Researcher: How does a nanobody grip a helical surface where exposed leucines and phenylalanines lie beside charged side chains? The target is a DUF7768 domain-containing protein.

Target: MKKVYICSPYRPTGQNPEAERKRNVEKAQTACRLAIDAGYLPLAPHLYFTQMLNDDELFERFLGMAYGSLWLDEADEMWVIGTELSDGMKQELEYARKKNIPVTMKKV

Starting nanobody: QVQLQESGGGLVQAGGSLRLSCKASGIDLSYYLMTWYRQAPGKERELVALIFGEDLRDTVDSVKGRFTISRDNVQNTVYLEMNNLKPEDTAVYYCNALDLERYVHYWGQGTQVTVSS

Folding the sequences together gives this model.
Amino acid sequence: MKKVYICSPYRPTGQNPEAERKRNVEKAQTACRLAIDAGYLPLAPHLYFTQMLNDDELFERFLGMAYGSLWLDEADEMWVIGTELSDGMKQELEYARKKNIPVTMKKV
Amino acid sequence: QVQLQESGGGLVQAGGSLRLSCKASGIDLSYYLMTWYRQAPGKERELVALIFGEDLRDTVDSVKGRFTISRDNVQNTVYLEMNNLKPEDTAVYYCNALDLERYVHYWGQGTQVTVSS
């Protein structure tokens, strides 16, 4: 079964952070469902590790990103969700390109 | 046995630069989260910068733009490049390696950085 890494925003940047975070989570969940329906195993570290780690604490956020990069190493593909890339998404995309992981832009 | 040795500390005037090194032995850095901490007299140890793998890195806001963390896998060494140093940067700087498989921290002995005004 092919594994797809879901690259999408999580952290809010605007004035309404709770609503923005919720929308970002819902978009990631929708992308994961699209992957399931297409026969992929979705890997969404930002949906998973933010449940156990405090993303507002630098060490814990970084720990979650370190685990996410290990999951990205196991991915067969990356789907980049949306057209505006956060700083974290840019880092993940650069990493995927260096590792020659195929990247697809997806709209949800 | 995991060993970390910091070096590169010293006395520097405000606005100056230093490069700290943390040489590691007994570990494969691929699975270690490497961190610089610092501790000023009478203060709690505080996070400064982190690096994992080749490209994943960050610093705390108070040093952003002035400090850069990097690594050299051939030398098995992590660096902290400190620019535009301020007296409030005066501290003992510690290197830390977190073993993600066992969730165990290893600490170096520290290196003193003193920034005079």

Modeller: It must bury greasy surface without stranding charges. Initially, binder L33, L50, F52 and L56 gather around target F62. Numbering is sequential along each chain, not an antibody scheme. Every structure and binding outcome here is computed, not measured.

Researcher: Is R57→K with L98→Y a predicted upgrade?

Modeller: No, a downgrade. Binder Y98 leans more fully on target F59 and L63 than leucine does, while position 57 remains marginal. However, binder L33, F52 and D58 each lose a hydrophobic partner, which may outweigh that gain.

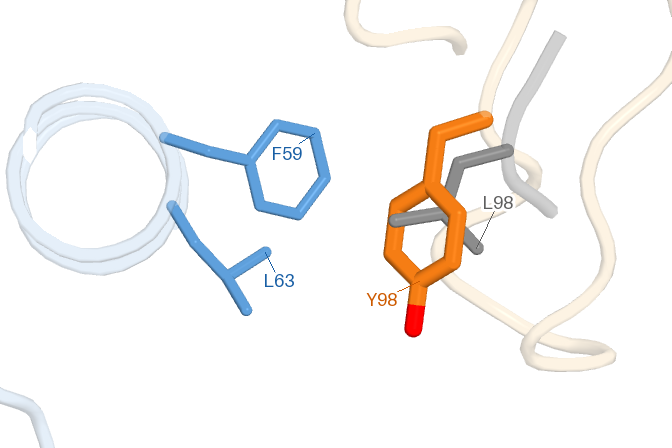
Binder L98→Y beside target F59 and L63, with the old side chain gray, the new one orange and target residues blue. Here and below, any dashes link polar atoms that lie close in one sampled model; some don't hold up in repeat predictions, and the text doesn't count them.

Researcher: Would D55→W be expected to bind better or worse?

Modeller: Better, and it becomes the incumbent. This CDR2 position gives up a salt bridge to target K98 and lies against target Q91, E92 and Y95. Burying a broad ring probably repays more than an exposed ion pair.

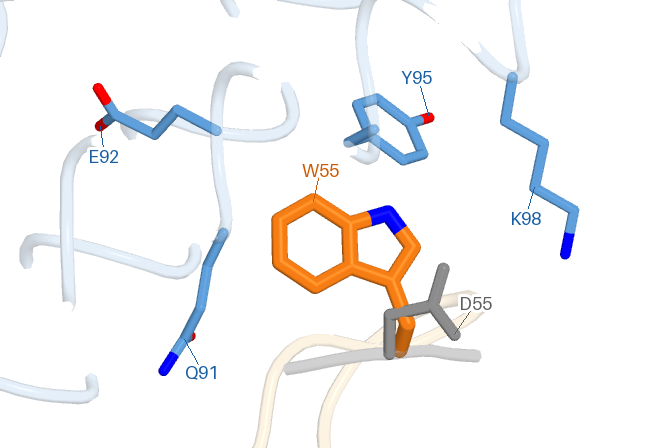
Binder D55→W with target Q91, E92, Y95 and K98.

Researcher: How does I51→T with L56→V fare in the predictions?

Modeller: Worse than the incumbent. Binder L56 spans target F62, M65 and A66, whereas valine keeps only M65, suggesting it is too short. Position 51 also loses its faint touch on target F62, so either could contribute.

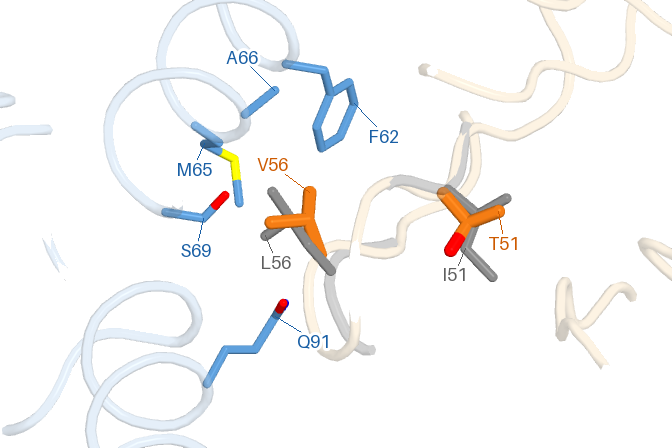
Binder L56→V and I51→T with target F62, M65, A66, S69 and Q91.

Researcher: Does T35→F gain or lose predicted affinity?

Modeller: Neither; it is about unchanged, so the incumbent stays. The CDR1 threonine has no steady partner, and phenylalanine reaches target F59 and F62. But binder L33 shifts from target F62 and L63 to A66, perhaps cancelling the benefit.

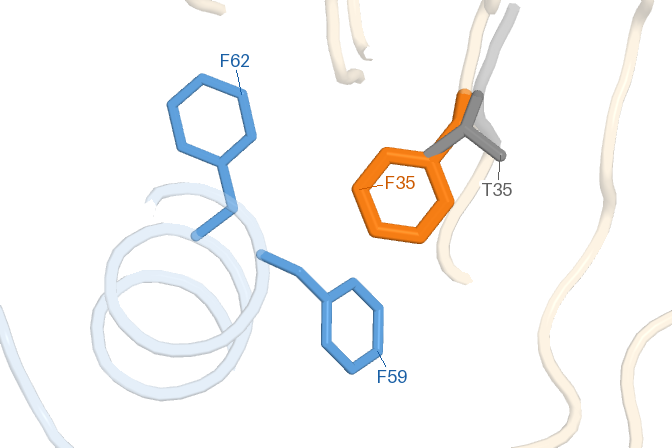
Binder T35→F with target F59 and F62.

Researcher: Is combining L50→S, G53→R and L98→F neutral for predicted binding?

Modeller: No, it's beneficial, and all three carry forward. Where glycine offers nothing, binder R53 forms a salt bridge with target D73 and hydrogen bonds to Y95 and S69, including the serine's backbone. Binder F98 firms up contact with target F59, while S50 keeps only F62. The polar network is a plausible cause, though this round cannot apportion credit.

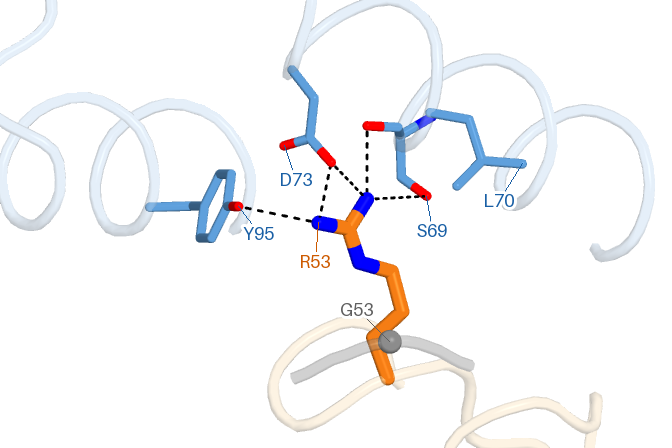
Binder G53→R with target S69, L70, D73 and Y95.

Researcher: Do the predictions make R53→G with L100→V an upgrade?

Modeller: No, a large downgrade. The arginine's network disappears, and binder E54 now sits near the like charge of target D73. In CDR3, valine only grazes target L63 and Y67, which leucine covers. Losing the arginine probably matters, but it is not isolated here.

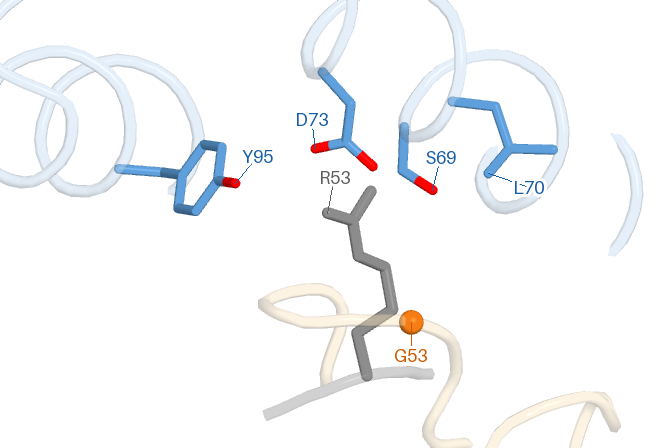
Binder R53→G with target S69, L70, D73 and Y95.

Researcher: Should L56→R with F98→I bind better or worse than the incumbent?

Modeller: Worse, as modelled. Binder R56 gains a salt bridge to target E92 and a hydrogen bond to S69, but abandons F62 and A66. Binder I98 still meets target F59. I infer that the new polar bonds do not replace the lost hydrophobic cover.

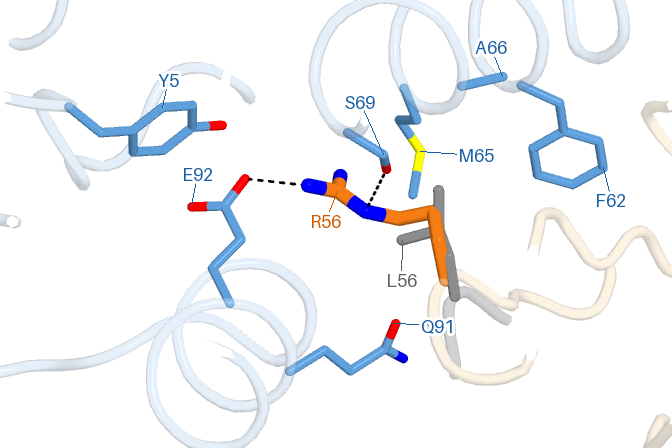
Binder L56→R with target Y5, F62, M65, A66, S69, Q91 and E92.

Researcher: How is F52→T expected to fare?

Modeller: Much worse. Binder F52 bridges target F62, A66 and L70; threonine meets M65, A66 and S69 instead. Binder R53 also loses its hydrogen bond to the target S69 backbone, so the ring may both fill space and brace CDR2.

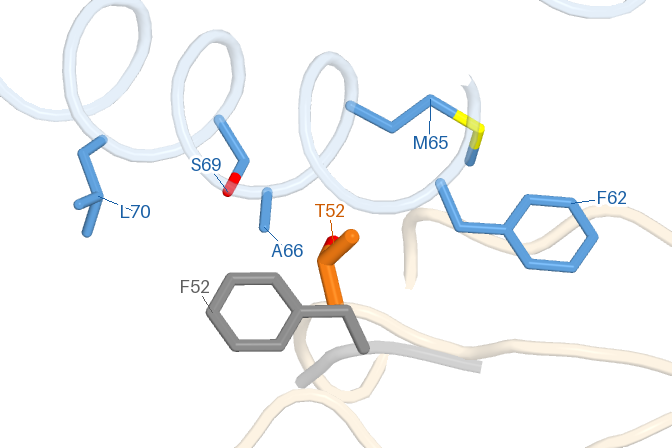
Binder F52→T with target F62, M65, A66, S69 and L70.

Researcher: Does T35→F with L100→P gain or lose modelled affinity?

Modeller: It gains, giving a new incumbent. Binder F35 again reaches target F59 and F62, while proline relinquishes leucine's contacts with target L63 and Y67. T35→F alone is neutral in the earlier design, so proline's rigidity or the changed surroundings may matter. The contacts don't settle it.

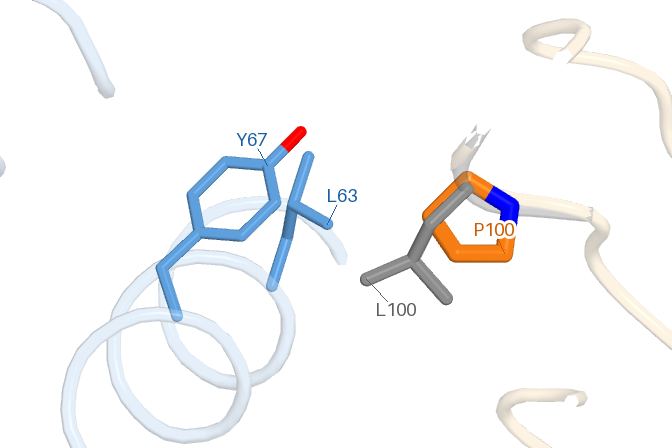
Binder L100→P with target L63 and Y67.

Researcher: Is L33→V with L56→F neutral in the model?

Modeller: No, it's strongly detrimental. Shortening binder 33 loses target F62 and L63, leaving A66. Binder F56 keeps leucine's partners, yet R53 loses its salt bridge to target D73. Lost cover, crowding by the new ring, or both could be responsible.

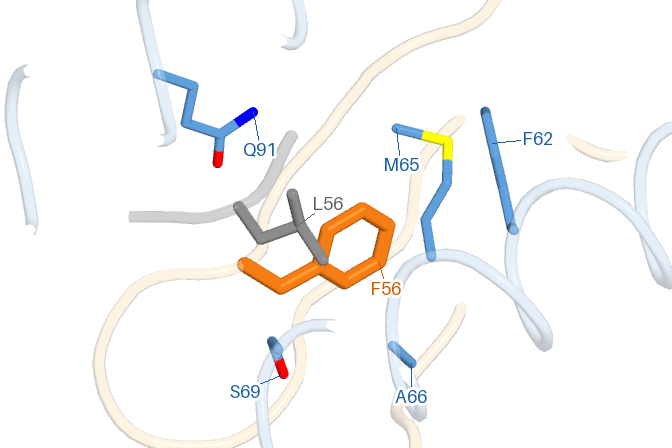
Binder L56→F with target F62, M65, A66, S69 and Q91.

Researcher: Is I51→L an upgrade, going by the predictions?

Modeller: No, more of a sidegrade, and it is not kept. Either isomer merely brushes target F62, so the difference in branching probably has little to act on.

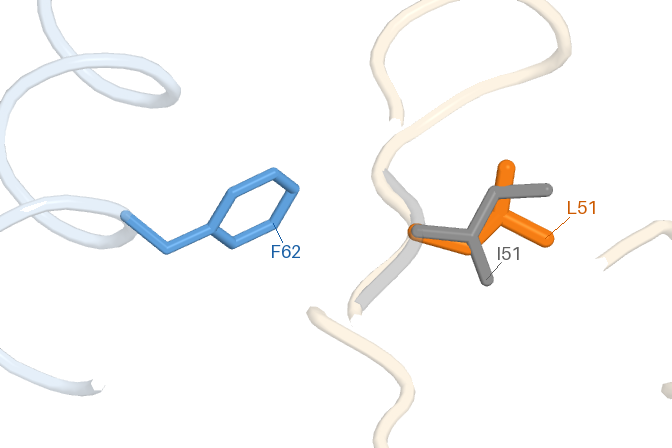
Binder I51→L with target F62.

Researcher: Would F35→T, W55→V and R57→K together bind better or worse?

Modeller: Far worse, by prediction. Binder 35 releases target F59 and F62. Valine at binder 55 meets target E94 and Y95, losing tryptophan's S69, Q91 and E92. Lysine preserves the backbone hydrogen bond from binder 57 to target Q91, so the missing rings are likelier causes.

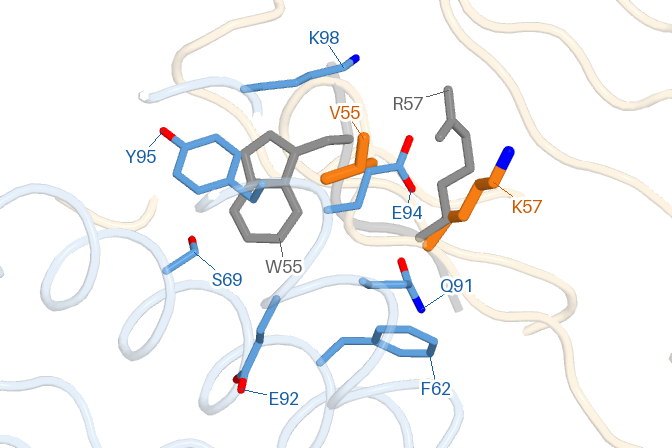
Binder W55→V and R57→K with target F62, S69, Q91, E92, E94, Y95 and K98.

Researcher: How does S50→L with W55→V fare against the incumbent?

Modeller: It is predicted to fare much worse. Binder L50 touches only target F62, just as serine does, while V55 keeps target S69 and Y95 but misses Q91 and E92. Binder L33 and F52 also lose target F62, possibly through crowding by the leucine.

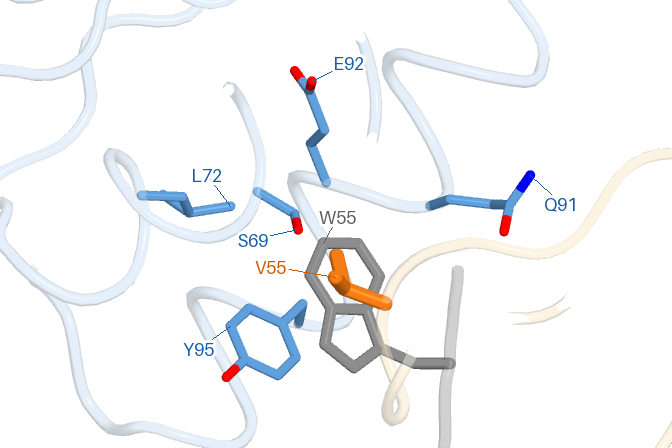
Binder W55→V with target S69, L72, Q91, E92 and Y95.

Researcher: Does R53→N gain or lose computed affinity?

Modeller: It loses heavily. Asparagine only skims target S69, replacing none of arginine's bonds, and binder W55 slips off target S69, Q91 and E92. This lone substitution shows that the arginine matters in the model, probably through both reach and charge.

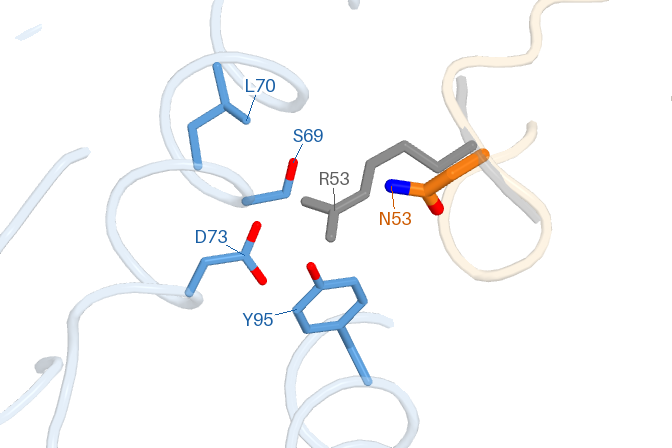
Binder R53→N with target S69, L70, D73 and Y95.

Researcher: Are W55→V, R57→K and F98→Y together predicted to be neutral?

Modeller: No, they're strongly detrimental. Binder Y98 adds target L63 to F59, and K57 keeps the backbone bond, but V55 meets only target Y95 and K98. Every valine variant at 55 falls sharply, which implicates the missing tryptophan without isolating it.

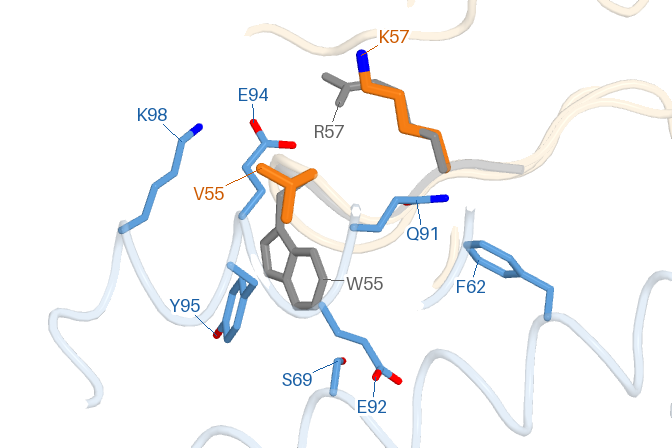
Binder W55→V and R57→K with target F62, S69, Q91, E92, E94, Y95 and K98.

Researcher: Is R53→W with W55→L and D58→L a modelled upgrade?

Modeller: No, a large downgrade. Binder W53 rests against target Y95 without arginine's polar bonds, and L55 reaches only target E94 and Y95. The leucine at binder 58 adds target R61 and M65 to F62, apparently too little compensation.

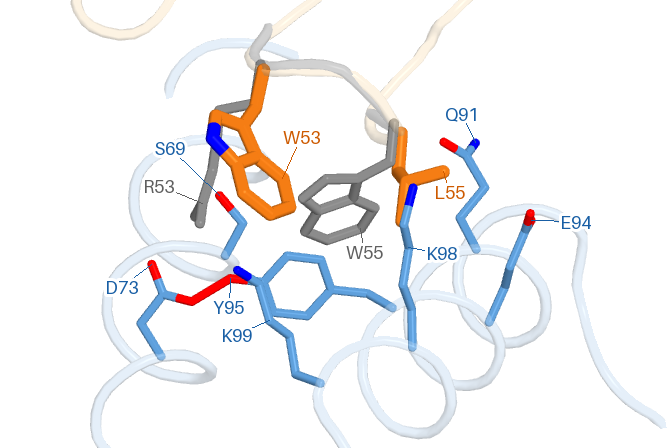
Binder W55→L and R53→W with target S69, D73, Q91, E94, Y95, K98 and K99.

Researcher: Which design comes out best overall?

Modeller: The one carrying T35→F, L50→S, G53→R, D55→W, L98→F and L100→P. It is predicted to bind far better than the start, with a confidently modelled interface.

Final nanobody: QVQLQESGGGLVQAGGSLRLSCKASGIDLSYYLMFWYRQAPGKERELVASIFREWLRDTVDSVKGRFTISRDNVQNTVYLEMNNLKPEDTAVYYCNAFDPERYVHYWGQGTQVTVSS

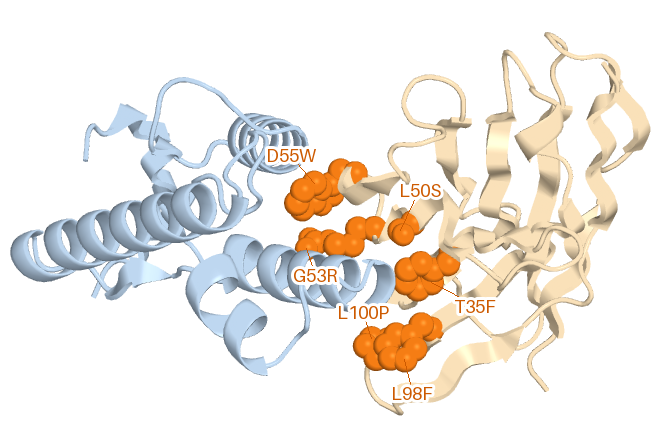
The whole final complex, with the target pale blue, the binder pale orange and side chains that differ from the start as orange spheres.

Researcher: What does this target want from a binder?

Modeller: The predictions favor hydrophobic cover over target F59, F62, L63 and A66, supplied by an aromatic ring at binder 52 and leucines at 33 and 56. Phenylalanines at binder 35 and 98 join that cover, although their individual benefit is unproven, as is that of S50 and P100. Alongside, the predictions favor a long, positive arginine at binder 53 for target D73, S69 and Y95, and a broad tryptophan at 55 across target Q91, E92 and Y95.

They argue against shrinking binder 52, 53 or 55 and, less directly, against replacing the leucines at 33 and 56. Avoid pursuing a new contact that costs the neighboring residues their hold on target F62 or D73.